Shaping an antibody Fv against a Bacteroidaceae HTH domain

An arginine stands on one of the target's helices, with an aromatic patch to one side and the edge of a strand to the other. The target is an HTH domain-containing protein from Bacteroidaceae, possibly just one domain of it. Every structure and every effect on binding here is a computational judgment, not a measurement.

Target: MNTLVQLHRILELHQLIRSERTGHYTDLAAKLHVSVRTISNYFDELREMGAKIGFDELHTTYYYKNGFDMVYRFEIKVSSTEDNMLREEPTRISDG

Starting Fv: VH: QVQLQQPGAELVKPGASVKLSCKASGYTFEDDDIHWVKQRPGRGLEWIGRIIFENGETKYNEKFKSKATLTVDKPSSTAYMQLSSLTSEDSAVYYCARGHVLDDDSLPYWGQGTTVTVSS VL: QAVVTQESALTTSPGETVTLTCRSSTGAVSGGYSANWVQEKPDHLFTGLIGGTDSRRPGVPARFSGSLIGNKAALTITGAQTEDEAIYFCALYFKGSWVFGGGTKLTVL

Modelled complex:
Amino acid sequence: MNTLVQLHRILELHQLIRSERTGHYTDLAAKLHVSVRTISNYFDELREMGAKIGFDELHTTYYYKNGFDMVYRFEIKVSSTEDNMLREEPTRISDG
Amino acid sequence: QVQLQQPGAELVKPGASVKLSCKASGYTFEDDDIHWVKQRPGRGLEWIGRIIFENGETKYNEKFKSKATLTVDKPSSTAYMQLSSLTSEDSAVYYCARGHVLDDDSLPYWGQGTTVTVSS
Amino acid sequence: QAVVTQESALTTSPGETVTLTCRSSTGAVSGGYSANWVQEKPDHLFTGLIGGTDSRRPGVPARFSGSLIGNKAALTITGAQTEDEAIYFCALYFKGSWVFGGGTKLTVL
Repeated sequence: MNTLVQLHRILELHQLIRSERTGHYTDLAAKLHVSVRTISNYFDELREMGAKIGFDELHTTYYYKNGFDMVYRFEIKVSSTEDNMLREEPTRISDG
Repeated sequence: QVQLQQPGAELVKPGASVKLSCKASGYTFEDDDIHWVKQRPGRGLEWIGRIIFENGETKYNEKFKSKATLTVDKPSSTAYMQLSSLTSEDSAVYYCARGHVLDDDSLPYWGQGTTVTVSS
Repeated sequence: QAVVTQESALTTSPGETVTLTCRSSTGAVSGGYSANWVQEKPDHLFTGLIGGTDSRRPGVPARFSGSLIGNKAALTITGAQTEDEAIYFCALYFKGSWVFGGGTKLTVL
């Protein structure tokens, strides 16, 4: 399993729990196209990050008990040698 | 509202097996699990394992893997624990406790316990 | 294999605040653990008090609270009552497995 795919699935799981729209754990497995054991492993990963997770029987959803949120930013860029050369700007002499 | 019914006592001979029951009354959900716990006087509590009602998936304490076998009968909402090759060390009160799969609060509801006595 | 350690016995008085602790032999009790506290009263009456380390279960009196203190999980009873005389077990959940402590006998005199 690709690490980026696993990260994407954990983030999707996080959003489902945070928005309280998970359903049962088997619904989560279906939604994320993984086994129930993989869902259990993802829960363990979230808990290691500090999440406290409960189940709301009335609304049929997992939820965070402690306001857990993952806040992240990253950017992936792919550059080519030709693109780098075309994008290089000449040095400007300022009137200073 | 949620109650777990266990028989009060089982008297068994060394070397035999016993199958303990735990019947959940009320509505059961797909992600309920049943945990089993052993209590001996002065020895505290030992977690034996748990079983998921929906699919029968088990997890065991390694100490009990060769001793205990957990099963469920979904139509009757009943979980079972079979203890094999009984010795005096197996004489104890055995509790079932109901929780939810992947819930940090998974042991809120306990049965009254079944006292197993292994005697010659 | 992890061992969970609790005080064997504590004595308190009505109205006093008492704190029971729970630690793991495998290290500090941290965010990766979930501590549950269970009360045993006479005739094997077990009641879950605290789950998720600090979540009080419905119907449990507000005087019971759970927390992390240093490397340990803690159960605090603020304003103990005579009815709180019981044995209190800590159970640590980690990666799908539970380990119980030996229990703390709380006497309220």

Numbering runs sequentially along each chain. Binder residues carry VH or VL, and bare residue names belong to the target. The arginine is R47, and CDR-H3 lies beside it, reaching both the patch (Y25, F43, Y62) and the strand (I53 to F55). Each mutant is built on the running best and compared with it.

Q: VH L102, in CDR-H3, rests on S40, F43 and Y62, and its backbone hydrogen-bonds to R47. Gain, loss or no change from VH L102I?

A: A predicted loss. No reliable pose emerges, but branching next to the backbone may fit this patch poorly.

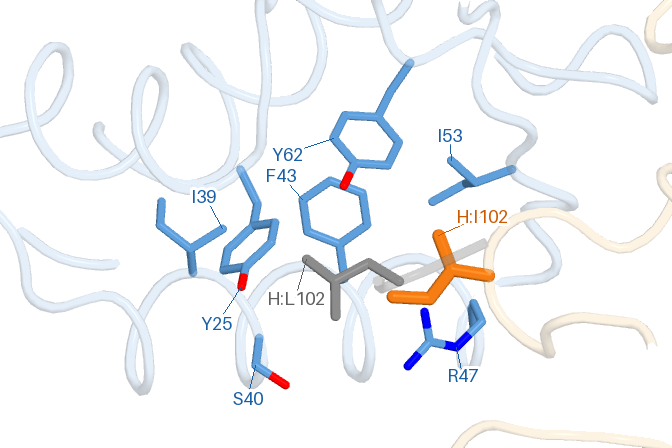
VH L102I near F43, R47 and Y62, with the old side chain gray, the new one orange and target residues blue. Dashes in these pictures mark polar contacts in a single prediction; the text follows the consensus of the predictions, so the two can differ.

Q: VH N55, in CDR-H2, grazes Y25 and V36. Is VH N55H harmful or helpful when paired with VH L102Y on the aromatic patch?

A: Neither; the prediction is roughly neutral. The pose is uncertain, and the two effects cannot be separated.

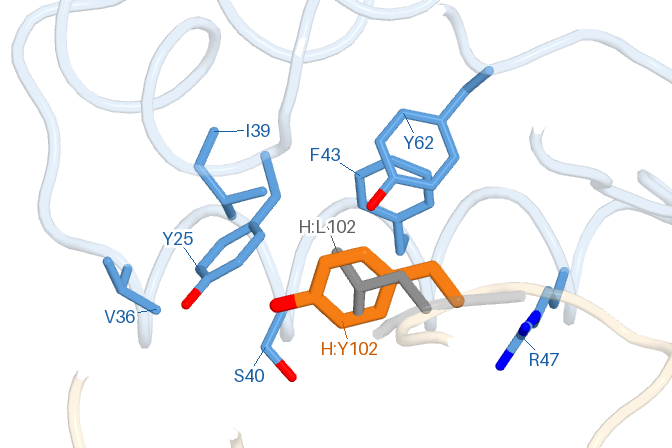
VH L102Y near Y25, F43 and Y62.

Q: VL K95, in CDR-L3, leans on D44 and forms a salt bridge with E48. Is VL K95L with VH L102Y expected to bind less well than the running best?

A: Yes, weaker binding is predicted. There is no dependable pose, though leucine cannot pair with those acids, which may contribute.

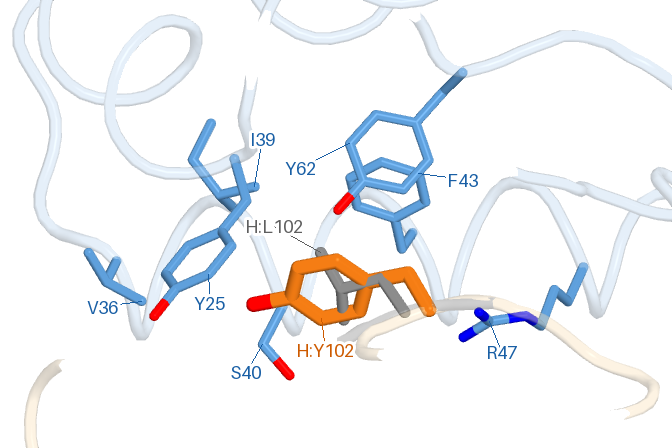
VH L102Y near I39, F43 and Y62.

Q: VH E30, in CDR-H1, touches H24 and hydrogen-bonds to T26, while VL G96 has no steady contact. Gain, loss or no change from VH E30S plus VL G96R?

A: No real change is predicted, and the pose is too uncertain to explain why.

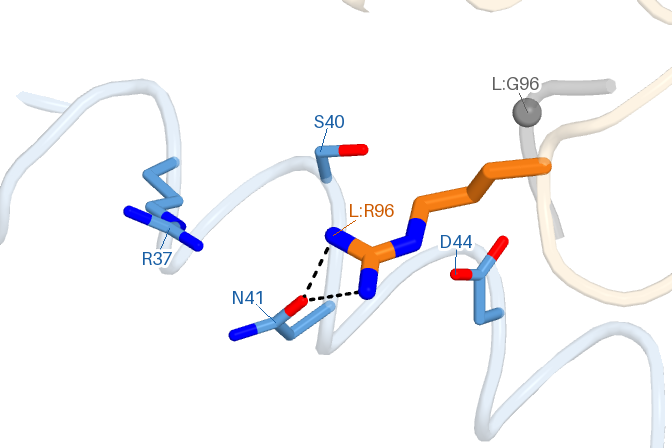
VL G96R near R37, S40 and D44.

Q: VH D103 sits on G54, hydrogen-bonds to the F55 backbone and pairs with K65. Is VH D103G harmful or helpful?

A: Harmful, by prediction. No trustworthy pose results, but glycine may loosen the loop and leave nothing to rest against the strand.

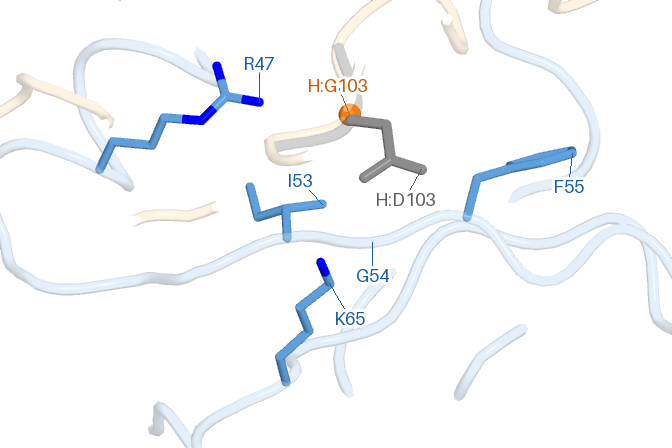
VH D103G near G54, F55 and K65.

Q: Is weaker binding expected from VH D103K, which reverses the charge facing K65?

A: Yes, weaker binding is expected. The pose is again unsettled; a long, positive side chain is plausibly unwelcome near K65 and R47.

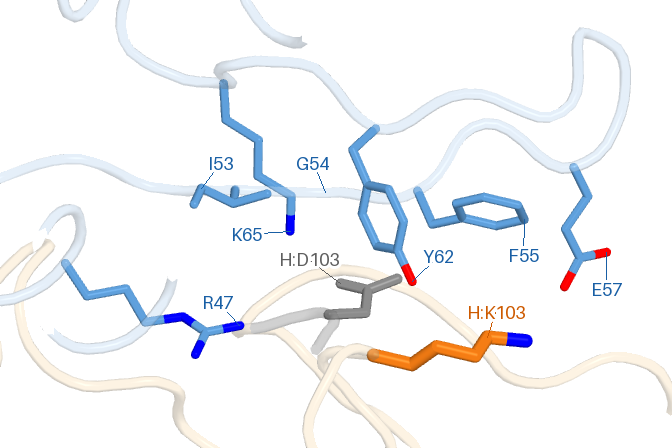
VH D103K near R47, G54 and K65.

Q: Gain, loss or no change from VH E30Q, beside H24 and T26, together with VH L102T, over F43 and Y62?

A: A predicted loss, without a reliable pose. Threonine branches like isoleucine and offers less nonpolar surface, but either swap could be responsible.

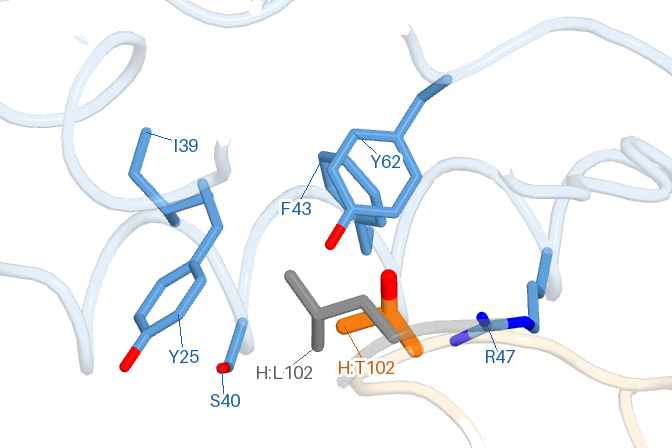
VH L102T near S40, F43 and Y62.

Q: VH F29 lies against E57, and VL K95 pairs with E48. Are VH F29Y and VL K95T together harmful or helpful?

A: Harmful, the calculation says. Removing the lysine's charge may matter, though neither swap is isolated and the pose is doubtful.

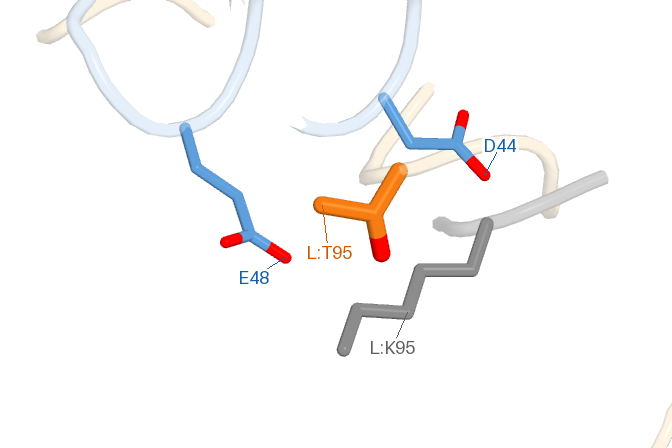
VL K95T near D44 and E48.

Q: VH D31 hydrogen-bonds to H24 and Y62 and touches Y25 and F55. Is VH D31Y, with VH L102F on the patch, expected to bind less well?

A: No; far better binding is predicted, and this mutant becomes the running best. VH F102 keeps leucine's contacts and adds Y25 and I39, while VH Y31 rests on H24 and Y25 without the old hydrogen bonds. VH K59 gains a salt bridge with D44, and VH H100 lets go of E57. A broad, nonpolar ring probably fills the patch better, but the pair shares the credit.

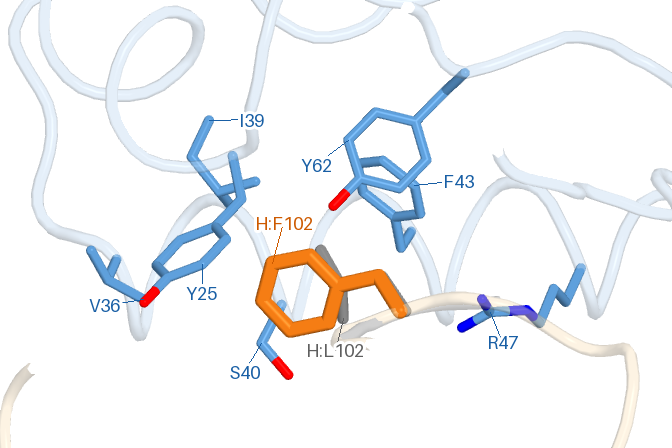
VH L102F near Y25, I39, F43 and Y62.

Q: VH D104 forms a salt bridge with R47 and hydrogen-bonds to the I53 backbone. Gain, loss or no change from VH D104Q?

A: A predicted loss. Glutamine only brushes R47, and the bonds to I53 vanish. A short acid seems suited to holding arginine and strand at once.

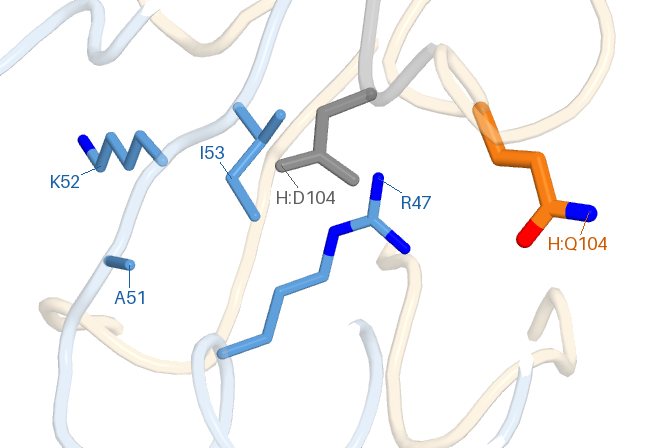
VH D104Q near R47 and I53.

Q: VH Y31 rests on H24 and Y25. Is VH Y31R harmful or helpful alongside VH D104N, at the R47 salt bridge?

A: Very harmful, by prediction, and no credible pose remains. Asparagine keeps aspartate's size without its charge, which may hurt, but the new arginine could too.

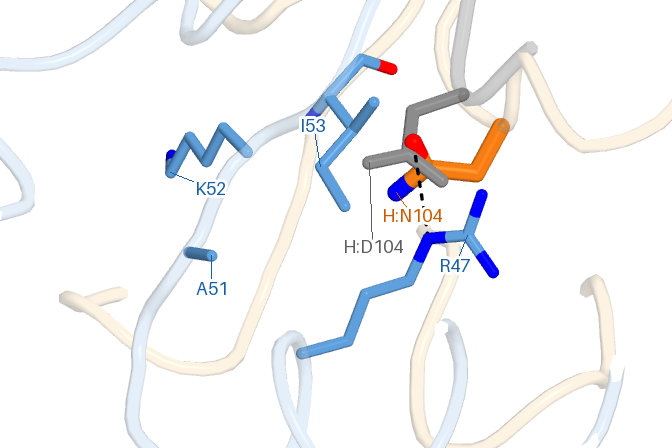
VH D104N near R47, K52 and I53.

Q: VH D103 still touches G54 and pairs with K65. Would VH D103T be expected to bind less well?

A: No; far better binding is expected, and this becomes the running best. Threonine nestles against I53, G54 and Y62, and its backbone takes over the R47 hydrogen bond from VH F102. VH H100 regains E57. The salt bridge at this position is evidently dispensable; compact packing, which neither glycine nor lysine is likely to supply, seems to matter more.

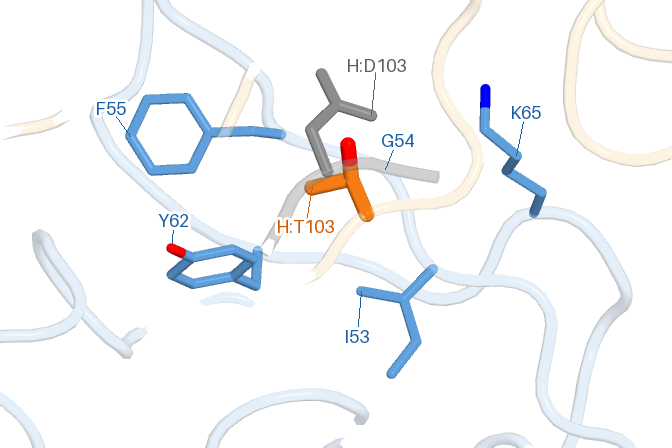
VH D103T near I53, G54 and Y62.

Q: VH D32 has no steady contact, while VH V101 touches Y25 and bonds to Y62 through its backbone. Gain, loss or no change from VH D32Y plus VH V101A?

A: A predicted gain, and both swaps enter the running best. Alanine keeps valine's contacts, tyrosine skims Y25 and E57, and VH N55 settles on V36. Removing an acid near E57 may help, but these small contact changes leave the cause open.

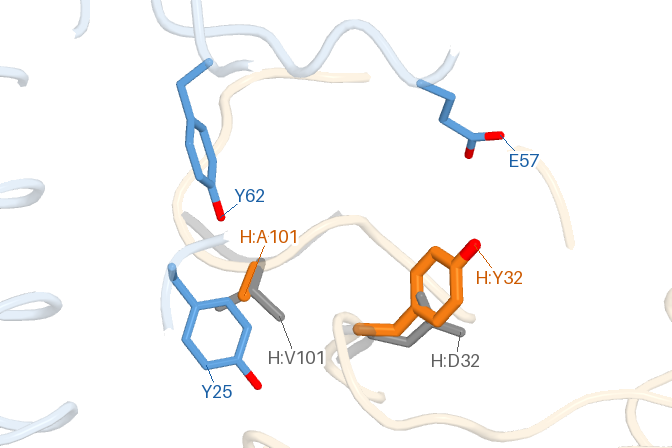
VH V101A and VH D32Y near Y25, E57 and Y62.

Q: VH K59 pairs with D44, and VH H100 lies on F55 and hydrogen-bonds to E57. Are VH K59S and VH H100M together harmful or helpful?

A: Harmful in the model. Serine makes no steady contact, and methionine keeps only F55. Leaving both target acids without these partners is the likely cost.

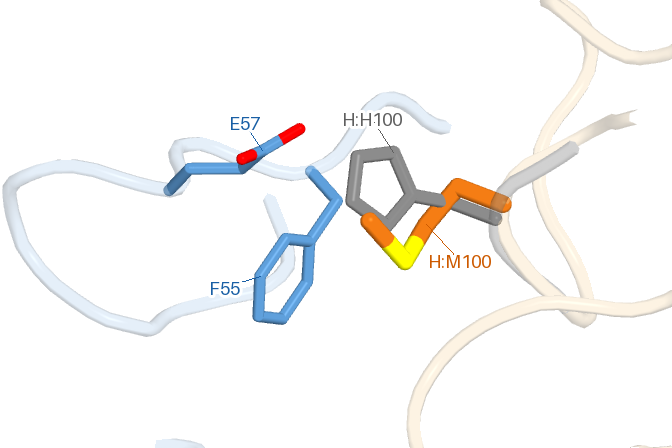
VH H100M near F55 and E57.

Q: VH D104 holds R47, K52 and I53, while VL K95 now only grazes E48. Is VH D104T with VL K95S predicted to bind less well?

A: Yes, much weaker binding is predicted. Threonine keeps the I53 hydrogen bonds but cannot form the salt bridge, and serine has no steady contact. The result again points to the charge at VH 104, though the lysine swap may contribute.

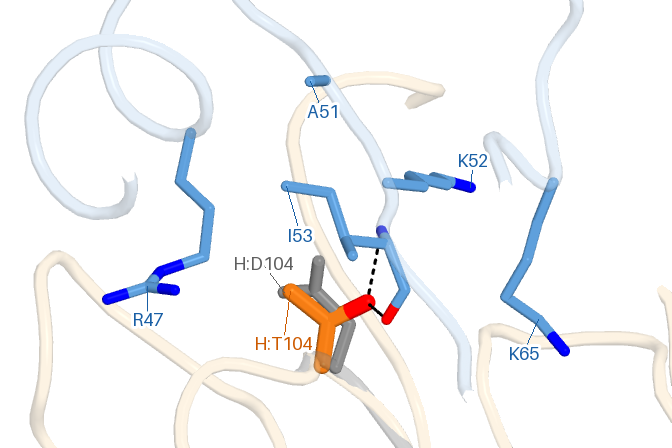
VH D104T near R47, K52 and I53.

Q: VH I52 rests on Y25, and VL S55, in CDR-L2, hydrogen-bonds to K65. Gain, loss or no change from VH I52L plus VL S55D?

A: Essentially no predicted change, so the running best stays. Leucine still meets Y25, and aspartate forms a salt bridge with K65, while VH D105 loses its bond to the F55 backbone. Gains and losses may cancel.

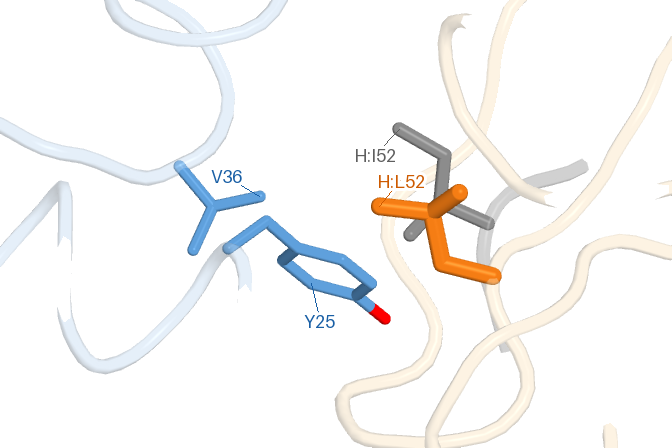
VH I52L near Y25 and V36.

Q: VH F102 covers Y25, I39, S40, F43 and Y62, and VL S34, in CDR-L1, touches K52. Is VH F102I with VL S34Y harmful or helpful?

A: Very harmful, by prediction. Isoleucine misses I39 and Y62, and the polar links from VH K59 and VH H100 break, although the tyrosine reaches R47 and the A51 backbone. An underfilled patch would fit the earlier isoleucine result, but the tyrosine is not tested alone.

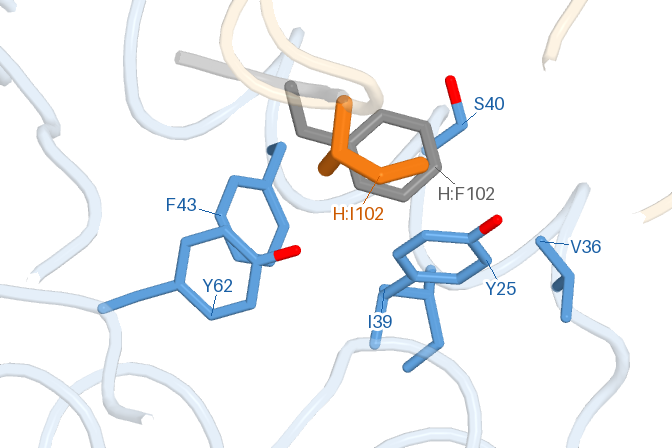
VH F102I near I39, F43 and Y62.

Q: VL Y93, in CDR-L3, hydrogen-bonds to D44 and lies against R47, and VL K95 grazes E48. Would VL Y93L with VL K95S be expected to bind less well?

A: Yes, much weaker binding is expected. Leucine loses D44 and scarcely reaches R47, serine's backbone bonds to E48, and VH T103 loses its R47 hydrogen bond. The tyrosine may brace this region, but VL K95S appears in another large loss, so the blame is uncertain.

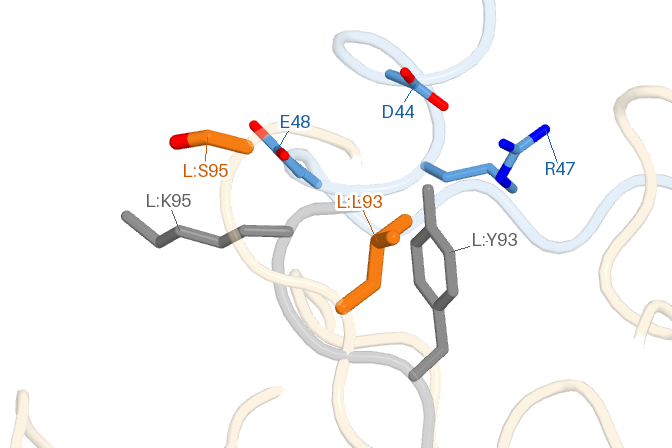
VL Y93L and VL K95S near D44, R47 and E48.

The best design overall carries VH D31Y, D32Y, V101A, L102F and D103T, all in that one chain. It has a confidently modelled interface and is predicted to bind far better than the start.

Final Fv: VH: QVQLQQPGAELVKPGASVKLSCKASGYTFEYYDIHWVKQRPGRGLEWIGRIIFENGETKYNEKFKSKATLTVDKPSSTAYMQLSSLTSEDSAVYYCARGHAFTDDSLPYWGQGTTVTVSS VL: QAVVTQESALTTSPGETVTLTCRSSTGAVSGGYSANWVQEKPDHLFTGLIGGTDSRRPGVPARFSGSLIGNKAALTITGAQTEDEAIYFCALYFKGSWVFGGGTKLTVL

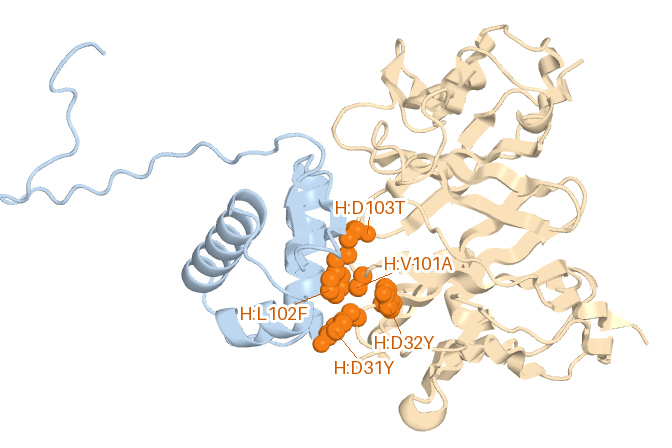
The final complex, with the target pale blue, the binder pale orange and side chains that differ from the start as orange spheres.

What does this target want? The predictions favor a CDR-H3 with phenylalanine at VH 102 over the aromatic patch, compact threonine at VH 103 against the strand, and aspartate at VH 104 holding R47 and the I53 backbone. Alanine suffices at VH 101, which bonds to Y62 through its backbone. On evidence from paired swaps, they also favor tyrosines at VH 31 and VH 32, histidine at VH 100 for E57, and lysine at VH 59 and tyrosine at VL 93 for D44.

They disfavor side chains that branch next to the backbone at VH 102, glycine or lysine at VH 103, and neutral replacements at VH 104. Replacing VL K95 also calls for caution, since every pair that does so is predicted to lose. A salt bridge alone is no guarantee: the one at R47 seems worth keeping, while VH 103 does better trading its bridge to K65 for a closer fit.